Biochemist: Which surface of the target, a bacterial NUDIX hydrolase, does this 79-residue minibinder cover?

Target sequence: MRYRRSSRKKRYPSYLKTNRSPSNPLPTVDLIIESRDGIVLIERKNPPRGWALPGGFVDYGESLESAAVREAREETGLDVELVRQFHTYSDPDRDPRHHTITTVFIARSEGKPSAGDDARAAGTFRRENLPEQIAFDHRQILHDYFTRRY

Starting binder: HVSKNQADYERIIAHLARSIPPGTESRRRVQRLLDALKREAEAGGDEEEFARRAMALIRLAHRLKKLEARKEAARRARR

Predicted structure:
């Protein structure tokens, strides 16, 4: 491995000198929950609208795994077994609300999903009958999943 | 009691507001608008209208953050 020395002086970000916090990306998790009838999606009540993988923000003090299990329960009523981390998606524009970074888990559950309070519906889908309107970058995530890219 | 979606928007806006320099009108404006959104949500306002206004405020906060960064760069260049 080769390291090149920069000729420029290292500079700290200006927000360290202005008594403000950086607007860092926010971590989130999402789940591909495998069930007998397909993978679980929820239909969002509010913008950004469409069907989505169950998921949400990671709370302070929470591991990614703890967040994933919590979000599955909150959004689908399911207790899940996490199988593995699938991939992390970090395109700055993937979430129209803010710059988010999501870690996607593959999970398994034998129960039937039920919509949480913030969802219009919950359901199971196979590759051939995915909904037309899918929120965020979740269509790309599902494509990568079904083609076993990761 | 606010919905998870409304709480998510509030989390994002508060995060952005903290990235705007304290003491600026830009930061005060974003904070005032956030406080108004929170009051309306607590009063049982329409969730779709909330989301529309929250997205508008997010876009405004990004613009004001850029504005303040440009003002800071211009001040440094005059030194």
């Amino acid at each position: 491995m080769r390291y090149r020395r920069s000729s420029r002086k290292k500079r700290y970000p200006s927000y360290l000198k202005t008594n403000r916090s950086p607007s860092n990306p926010l971590p989130t998790v999402d789940l591909i929950i495998e069930s007998r009838d397909g993978i679980v999606l929820i239909e969002r009540k509010n913008p950004p609208r469409g069907w989505a993988l169950p998921g949400g923000f990671v709370d302070y003090g929470e591991s990614l795994e703890s967040a994933a299990v919590r979000e599955a329960r909150e959004e689908t009523g399911l207790d899940v077994e996490l199988v593995r981390q699938f991939h992390t998606y970090s395109d700055p524009d993937r979430d129209p609300r803010h710059h988010t970074i999501t870690t996607v888990f593959i999970a398994r559950s034998e129960g039937k999903p039920s919509a949480g309070d913030d969802a219009r519906a919950a359901g199971t889908f196979r590759r051939e009958n995915l909904p037309e309107q899918i929120a965020f970058d979740h269509r790309q995530i599902l494509h990568d999943y079904f083609t076993r890219r990761y | 009691h606010v919905s998870k979606n409304q709480a998510d928007y509030e989390r994002i806006i508060a995060h952005l507001a903290r990235s705007i320099p304290p003491g600026t009108e830009s930061r005060r404006r974003v904070q005032r608008l956030l406080d108004a959104l929170k009051r309306e949500a607590e009063a049982g306002g329409d969730e779709e209208e909330f989301a529309r206004r929250a997205m508008a405020l997010i876009r405004l906060a990004h613009r004001l953050k850029k504005l303040e960064a440009r003002k800071e760069a211009a001040r440094r260049a005059r030194r």

Structural biologist: Mostly loops and strands. The binder's first helix runs from the target's acidic E71, E75 and D118, across F57, R97 and H98, to the loop around S23. Its third helix also reaches the target loop carrying N46 and P47. All structures and outcomes here are computed, not measured.

Biochemist: What does N5D do?

Structural biologist: Predicted affinity is higher. In the first helix, N5 hydrogen-bonds to target R44. Aspartate makes that a salt bridge and adds a hydrogen bond to target N46, which probably outweighs the like charge of nearby D118. This variant becomes the baseline.

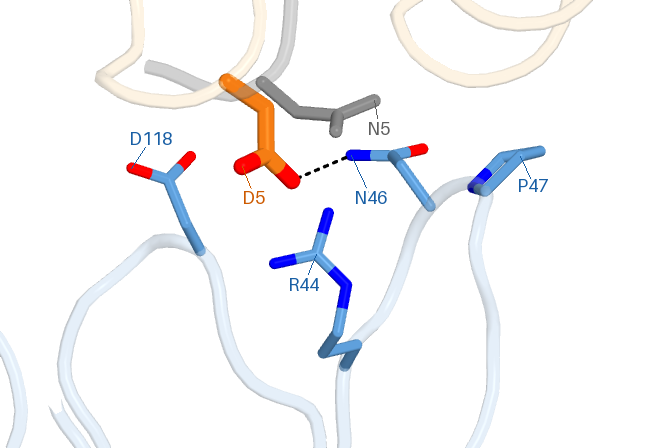
N5D near target R44, N46 and D118, with the old side chain gray, the new one orange and target residues blue. Throughout, dashed lines are the polar contacts of just the one model drawn; the text follows the consensus of the predictions, so the two can differ.

Biochemist: And Y9R with H62Y?

Structural biologist: The modelled interaction gets weaker. Arginine keeps Y9's hydrogen bond to the backbone of target P47, but loses the ring's contact with R97 and brings positive charge near R44. In the binder's third helix, Y62 hydrogen-bonds to target H98. I suspect the arginine, though the mutations aren't separated.

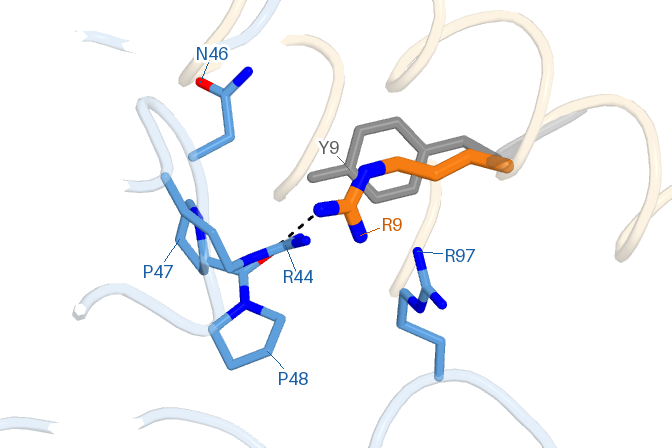
Y9R beside target R44, P47 and R97.

Biochemist: How about D8E and E48T?

Structural biologist: Predicted affinity is about the same. The longer E8 still lies against target F57 and forms a salt bridge with R97, but also approaches acidic E71, so the effects may cancel. Binder position 48 only grazes the target either way.

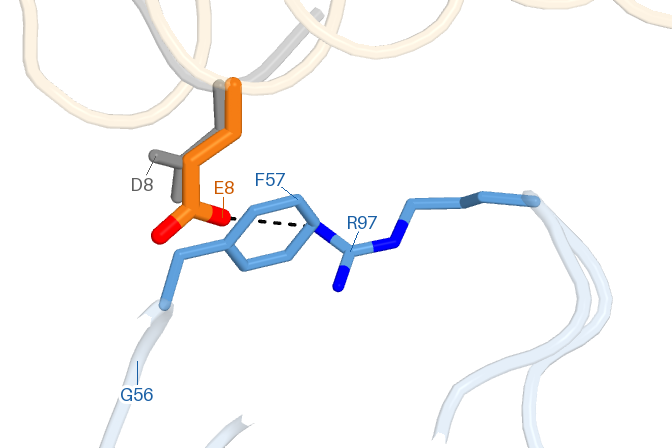
D8E with target G56, F57 and R97.

Biochemist: What happens with I20M and F50L?

Structural biologist: The modelled interaction gets stronger, and both join the baseline. The contacts don't explain why. The binder's loop residue 20 only brushes target R20 before and after, and position 50 in the third helix has no lasting contact with the target.

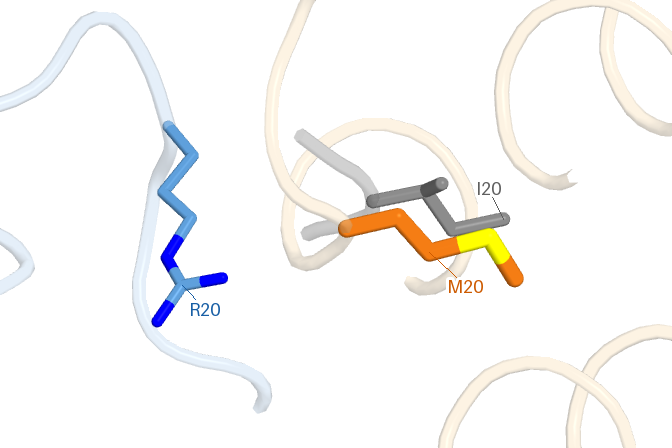
I20M next to target R20.

Biochemist: What about H1Q with R18S?

Structural biologist: Predicted affinity hardly moves. The binder's first residue has no steady partner, and its residue 18 bonds to target S21 backbone to backbone, which serine can do as well as arginine.

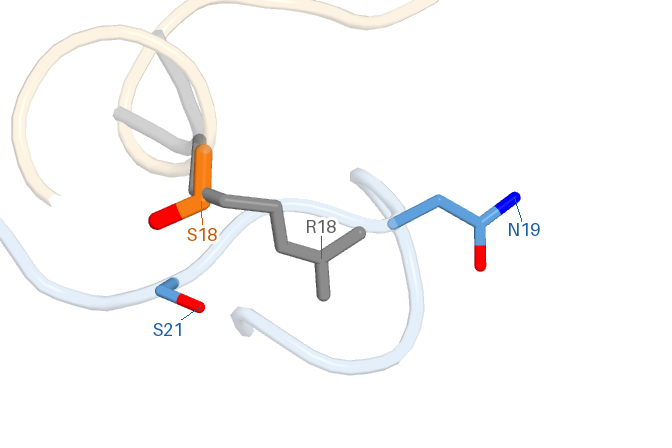
R18S near target N19 and S21.

Biochemist: And R18K alone?

Structural biologist: The modelled interaction is essentially unchanged. Lysine keeps the charge and the same backbone hydrogen bond to target S21. The baseline retains R18.

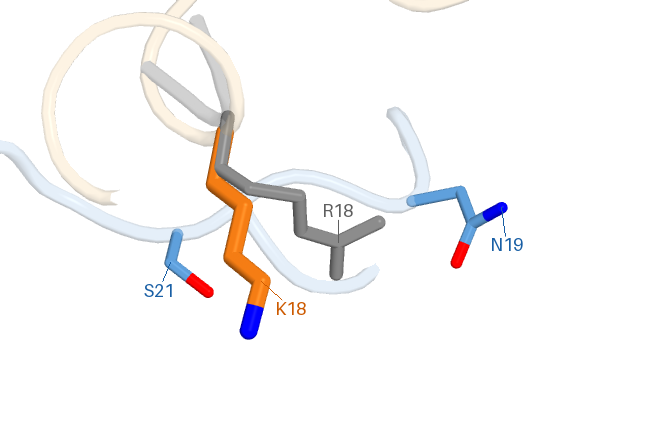
R18K near target N19 and S21.

Biochemist: What does K4F do?

Structural biologist: Predicted affinity is lower. Near the start of the first helix, K4 forms salt bridges with target E71 and E75 and a hydrogen bond to the backbone of G55. Phenylalanine rests against target E74 and D118 but cannot replace those bonds. This acidic patch appears to need a positive partner more than hydrophobic bulk.

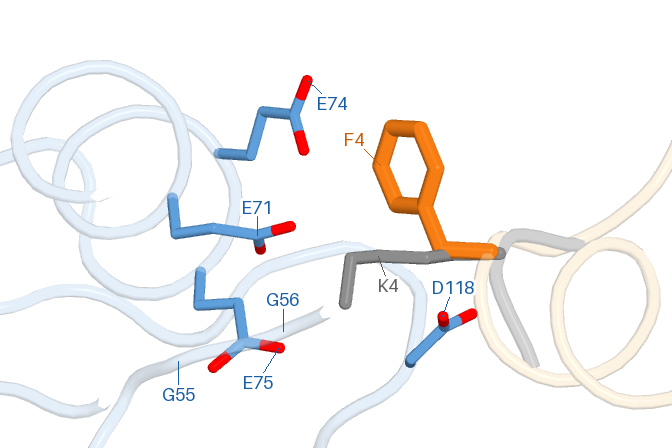
K4F among target G55, E71, E74, E75 and D118.

Biochemist: How do I12Q and L16V fare?

Structural biologist: The modelled interaction gets far weaker. In the baseline, I12 sits against target F57, R97 and H98, and L16, a helical turn along, also meets H98. The variant cannot be placed reliably, so its contacts are unknown. A polar amide and a shorter neighbour plausibly spoil this central packing.

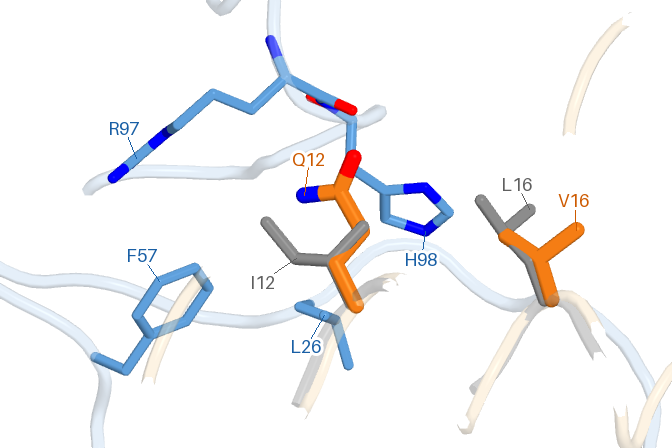
I12Q and L16V laid onto the earlier design's pose, with target L26, F57, R97 and H98.

Biochemist: And A51L with R76M?

Structural biologist: Predicted affinity is much lower. Both lie in the third helix. L51 touches target N46 as alanine did, and M76 skims target R11. Binder D8 gains a salt bridge to target R97, but binder M55 and I58 lose contact with that arginine, and binder E47 loses its hydrogen bond to N46. The bulkier leucine may push the helix away, though its effect isn't isolated.

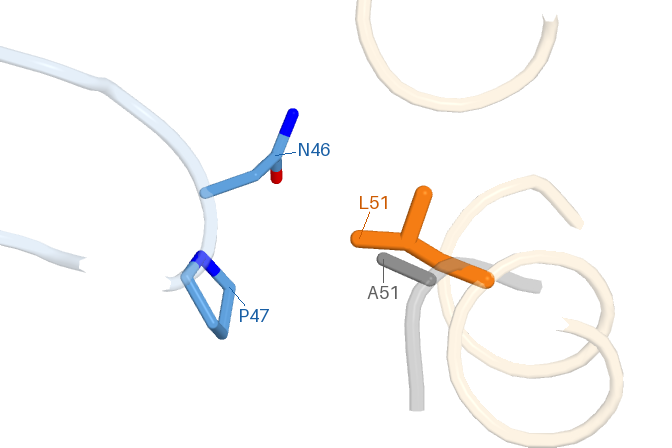
A51L beside target N46 and P47.

Biochemist: What about E72Y?

Structural biologist: The modelled interaction stays about level. Late in the third helix, E72's salt bridge with target R20 gives way to a glancing tyrosine contact, while binder D8 gains a bridge to target R97. Either these balance or neither matters much.

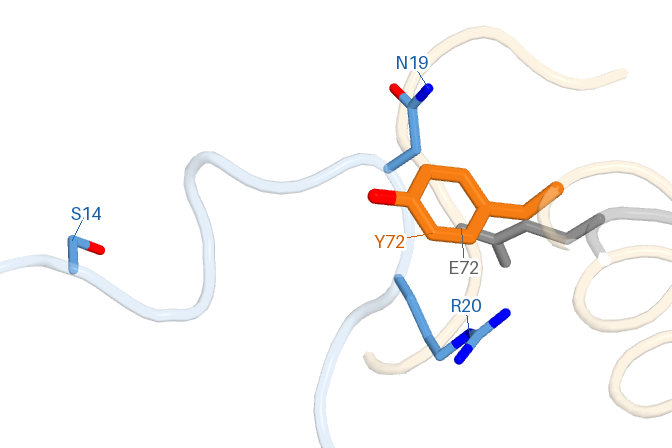
E72Y with target S14, N19 and R20.

Biochemist: What comes of A7R and K65V?

Structural biologist: Predicted affinity is higher, and both enter the baseline. The contacts offer no clear reason. Binder R7 finds no steady partner, and V65 gives up the lysine's hydrogen bond to target S23. Nearby, binder H62 trades a hydrogen bond to the backbone of target R97 for one to H98, so the third helix may settle differently. Neither mutation can take the credit alone.

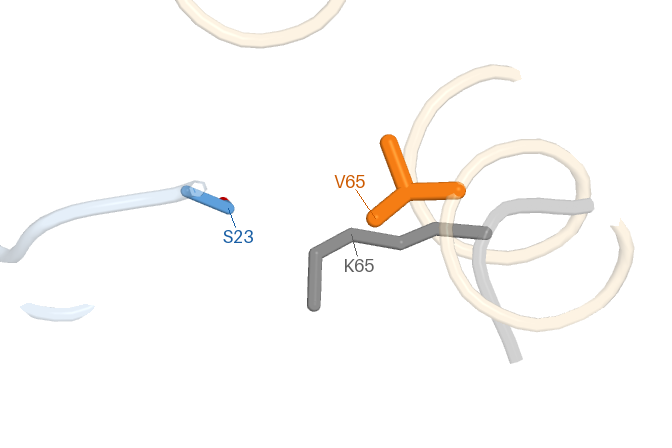
K65V next to target S23.

Biochemist: And I12Q with H15Q?

Structural biologist: Predicted affinity is far lower, with no dependable placement of the binder. Besides I12's packing, this disturbs H15, which hydrogen-bonds to the backbone of target N24 and lies against L26 and H98. Both variants containing I12Q fare badly, which casts suspicion on it, but each carries another mutation.

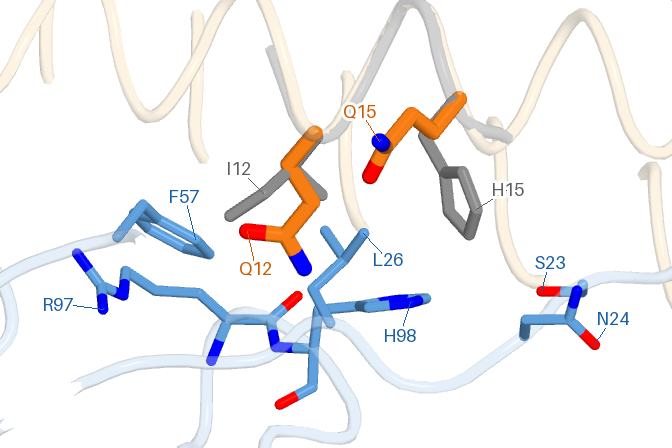
I12Q and H15Q laid onto the earlier design's pose, with target N24, L26, F57, R97 and H98.

Biochemist: How about K4R and I12V?

Structural biologist: There is little change in the modelled interaction. R4 loses the hydrogen bond to target G55 but keeps the salt bridges to E71 and E75, adding others to E74 and D118. V12 still meets target F57 and H98, though no longer R97. Preserving charge at one site and hydrophobicity at the other seems sufficient, although a gain could be masking a loss.

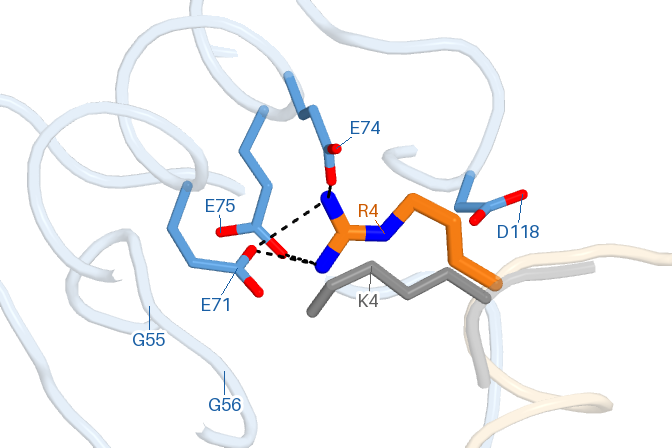
K4R among target G55, E71, E74, E75 and D118.

Biochemist: What do D5L and I12Y do?

Structural biologist: The modelled interaction becomes much weaker, and no trustworthy arrangement of the complex emerges. Leucine cannot reproduce D5's polar bonds to target R44 and N46, and tyrosine may be too large for I12's place against target F57, R97 and H98. Either could be responsible.

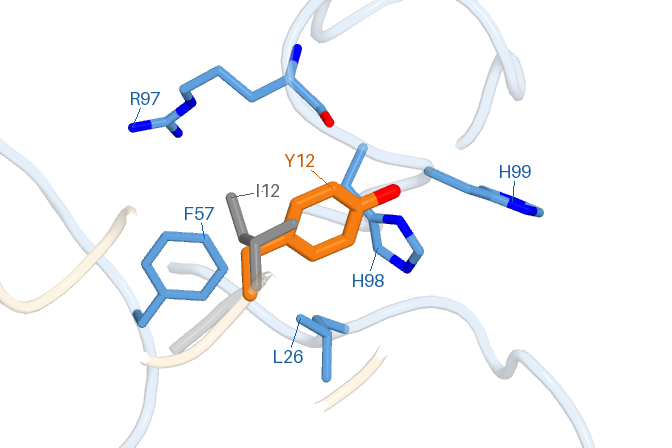
I12Y laid onto the earlier design's pose, with target F57, R97 and H98.

Biochemist: And D8N with Y9R?

Structural biologist: Predicted affinity ends up far lower. N8 stays against target F57, but R9 loses the tyrosine's contacts with target P47 and R97 and again sits near positive R44. Binder K4 and D5 also lose their hydrogen bonds to target G55 and N46, respectively. Repulsion from R44 fits both Y9R variants, and removing the neighbouring negative charge of D8 may compound it.

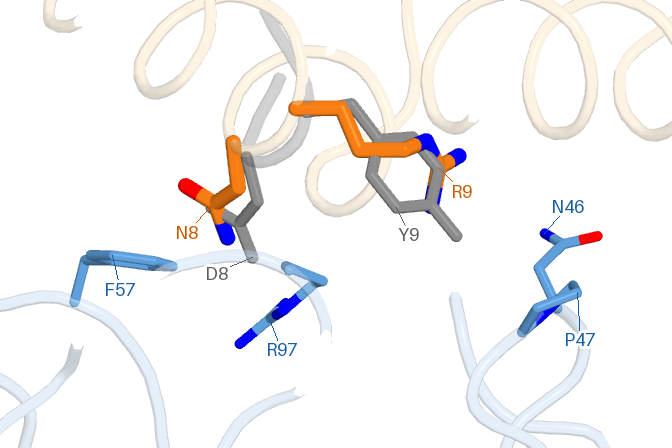
Y9R and D8N with target N46, P47, F57 and R97.

Biochemist: What about M20L and E48D?

Structural biologist: The modelled interaction holds roughly steady. L20 loses a faint contact with target R20, and D48 forms a salt bridge with target R49. Such a bridge at the rim probably adds little because water competes for both charges.

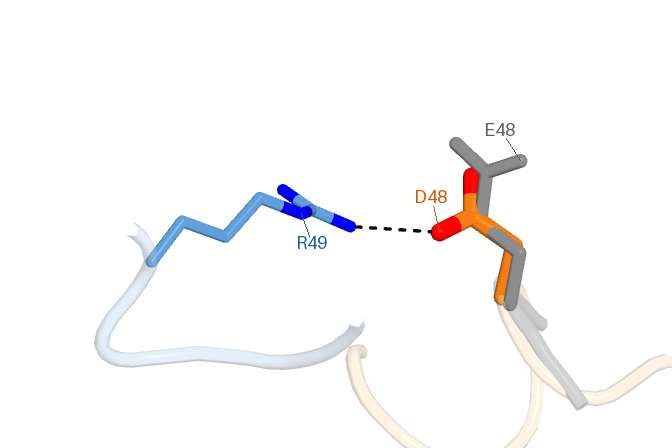
E48D beside target R49.

Biochemist: How does R18S fare with K66E?

Structural biologist: Predicted affinity is much the same. Serine drops R18's slight contact with target R20, and binder position 66 has no stable partner with either charge. Binder H15 and S19 gain hydrogen bonds to target S23, without evident benefit.

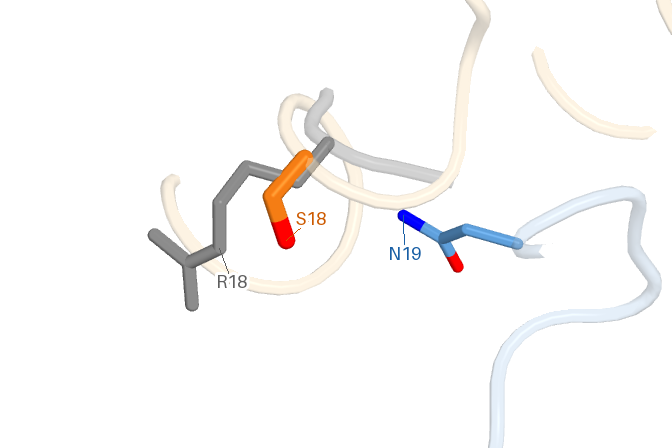
R18S near target N19.

Biochemist: And P21E with H62Q?

Structural biologist: The modelled interaction gets weaker. E21 forms a salt bridge with target R20, where proline simply rested against it, and Q62 hydrogen-bonds to the backbone of target R97 instead of to H98. Losing proline's rigidity in the binder's loop, or histidine's bond to H98, may cost more than the new bonds return.

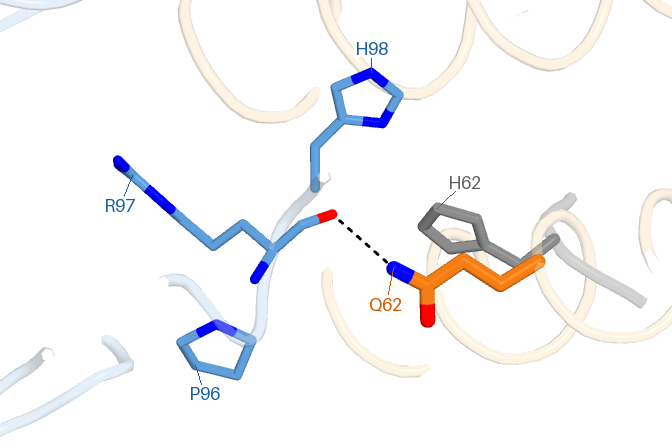
H62Q with target P96, R97 and H98.

Biochemist: What does S3T do?

Structural biologist: It leaves predicted affinity about where it was. Just ahead of the first helix, either small hydroxyl side chain makes only marginal contact with target D118, and the baseline keeps serine.

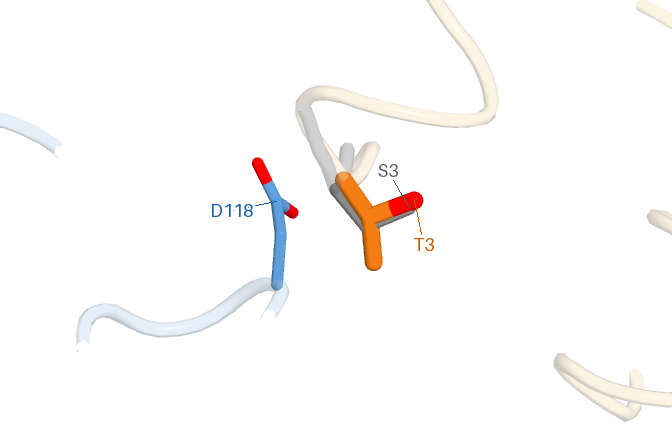
S3T next to target D118.

Biochemist: Which design is best overall?

Structural biologist: The one carrying N5D, A7R, I20M, F50L and K65V. Its predicted affinity is far higher than the starting binder's, and its interface is modelled with confidence.

Its sequence: HVSKDQRDYERIIAHLARSMPPGTESRRRVQRLLDALKREAEAGGDEEELARRAMALIRLAHRLVKLEARKEAARRARR

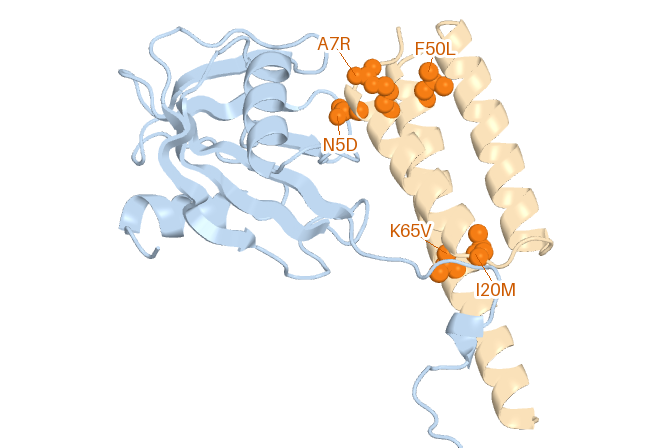
The whole final complex, with the target pale blue, the binder pale orange and side chains that differ from the start as orange spheres.

Biochemist: So what does this target want from a binder?

Structural biologist: The predictions favor a first helix that matches charges at one end and packs closely in the middle. That means lysine or arginine at position 4 for target E71 and E75, and aspartate at 5 for target R44 and N46. Evidence from paired mutations supports an acidic residue at 8, tyrosine at 9 for target P47 and R97, and a compact hydrophobic residue at 12 for target F57 and H98. It also favors keeping binder H15, L16 and H62 around target H98, proline at 21 and a small side chain at 51. Binder R11 contacts target F57 and D59, but no variant tests it.

The predictions argue against removing the charge at binder position 4 and, less directly, against arginine at 9, polar or bulky residues at 12, and extra bulk at 51. Binder positions 3, 18, 48 and 72 tolerate the mutations tried, and an added salt bridge at the rim is no guarantee of higher predicted affinity.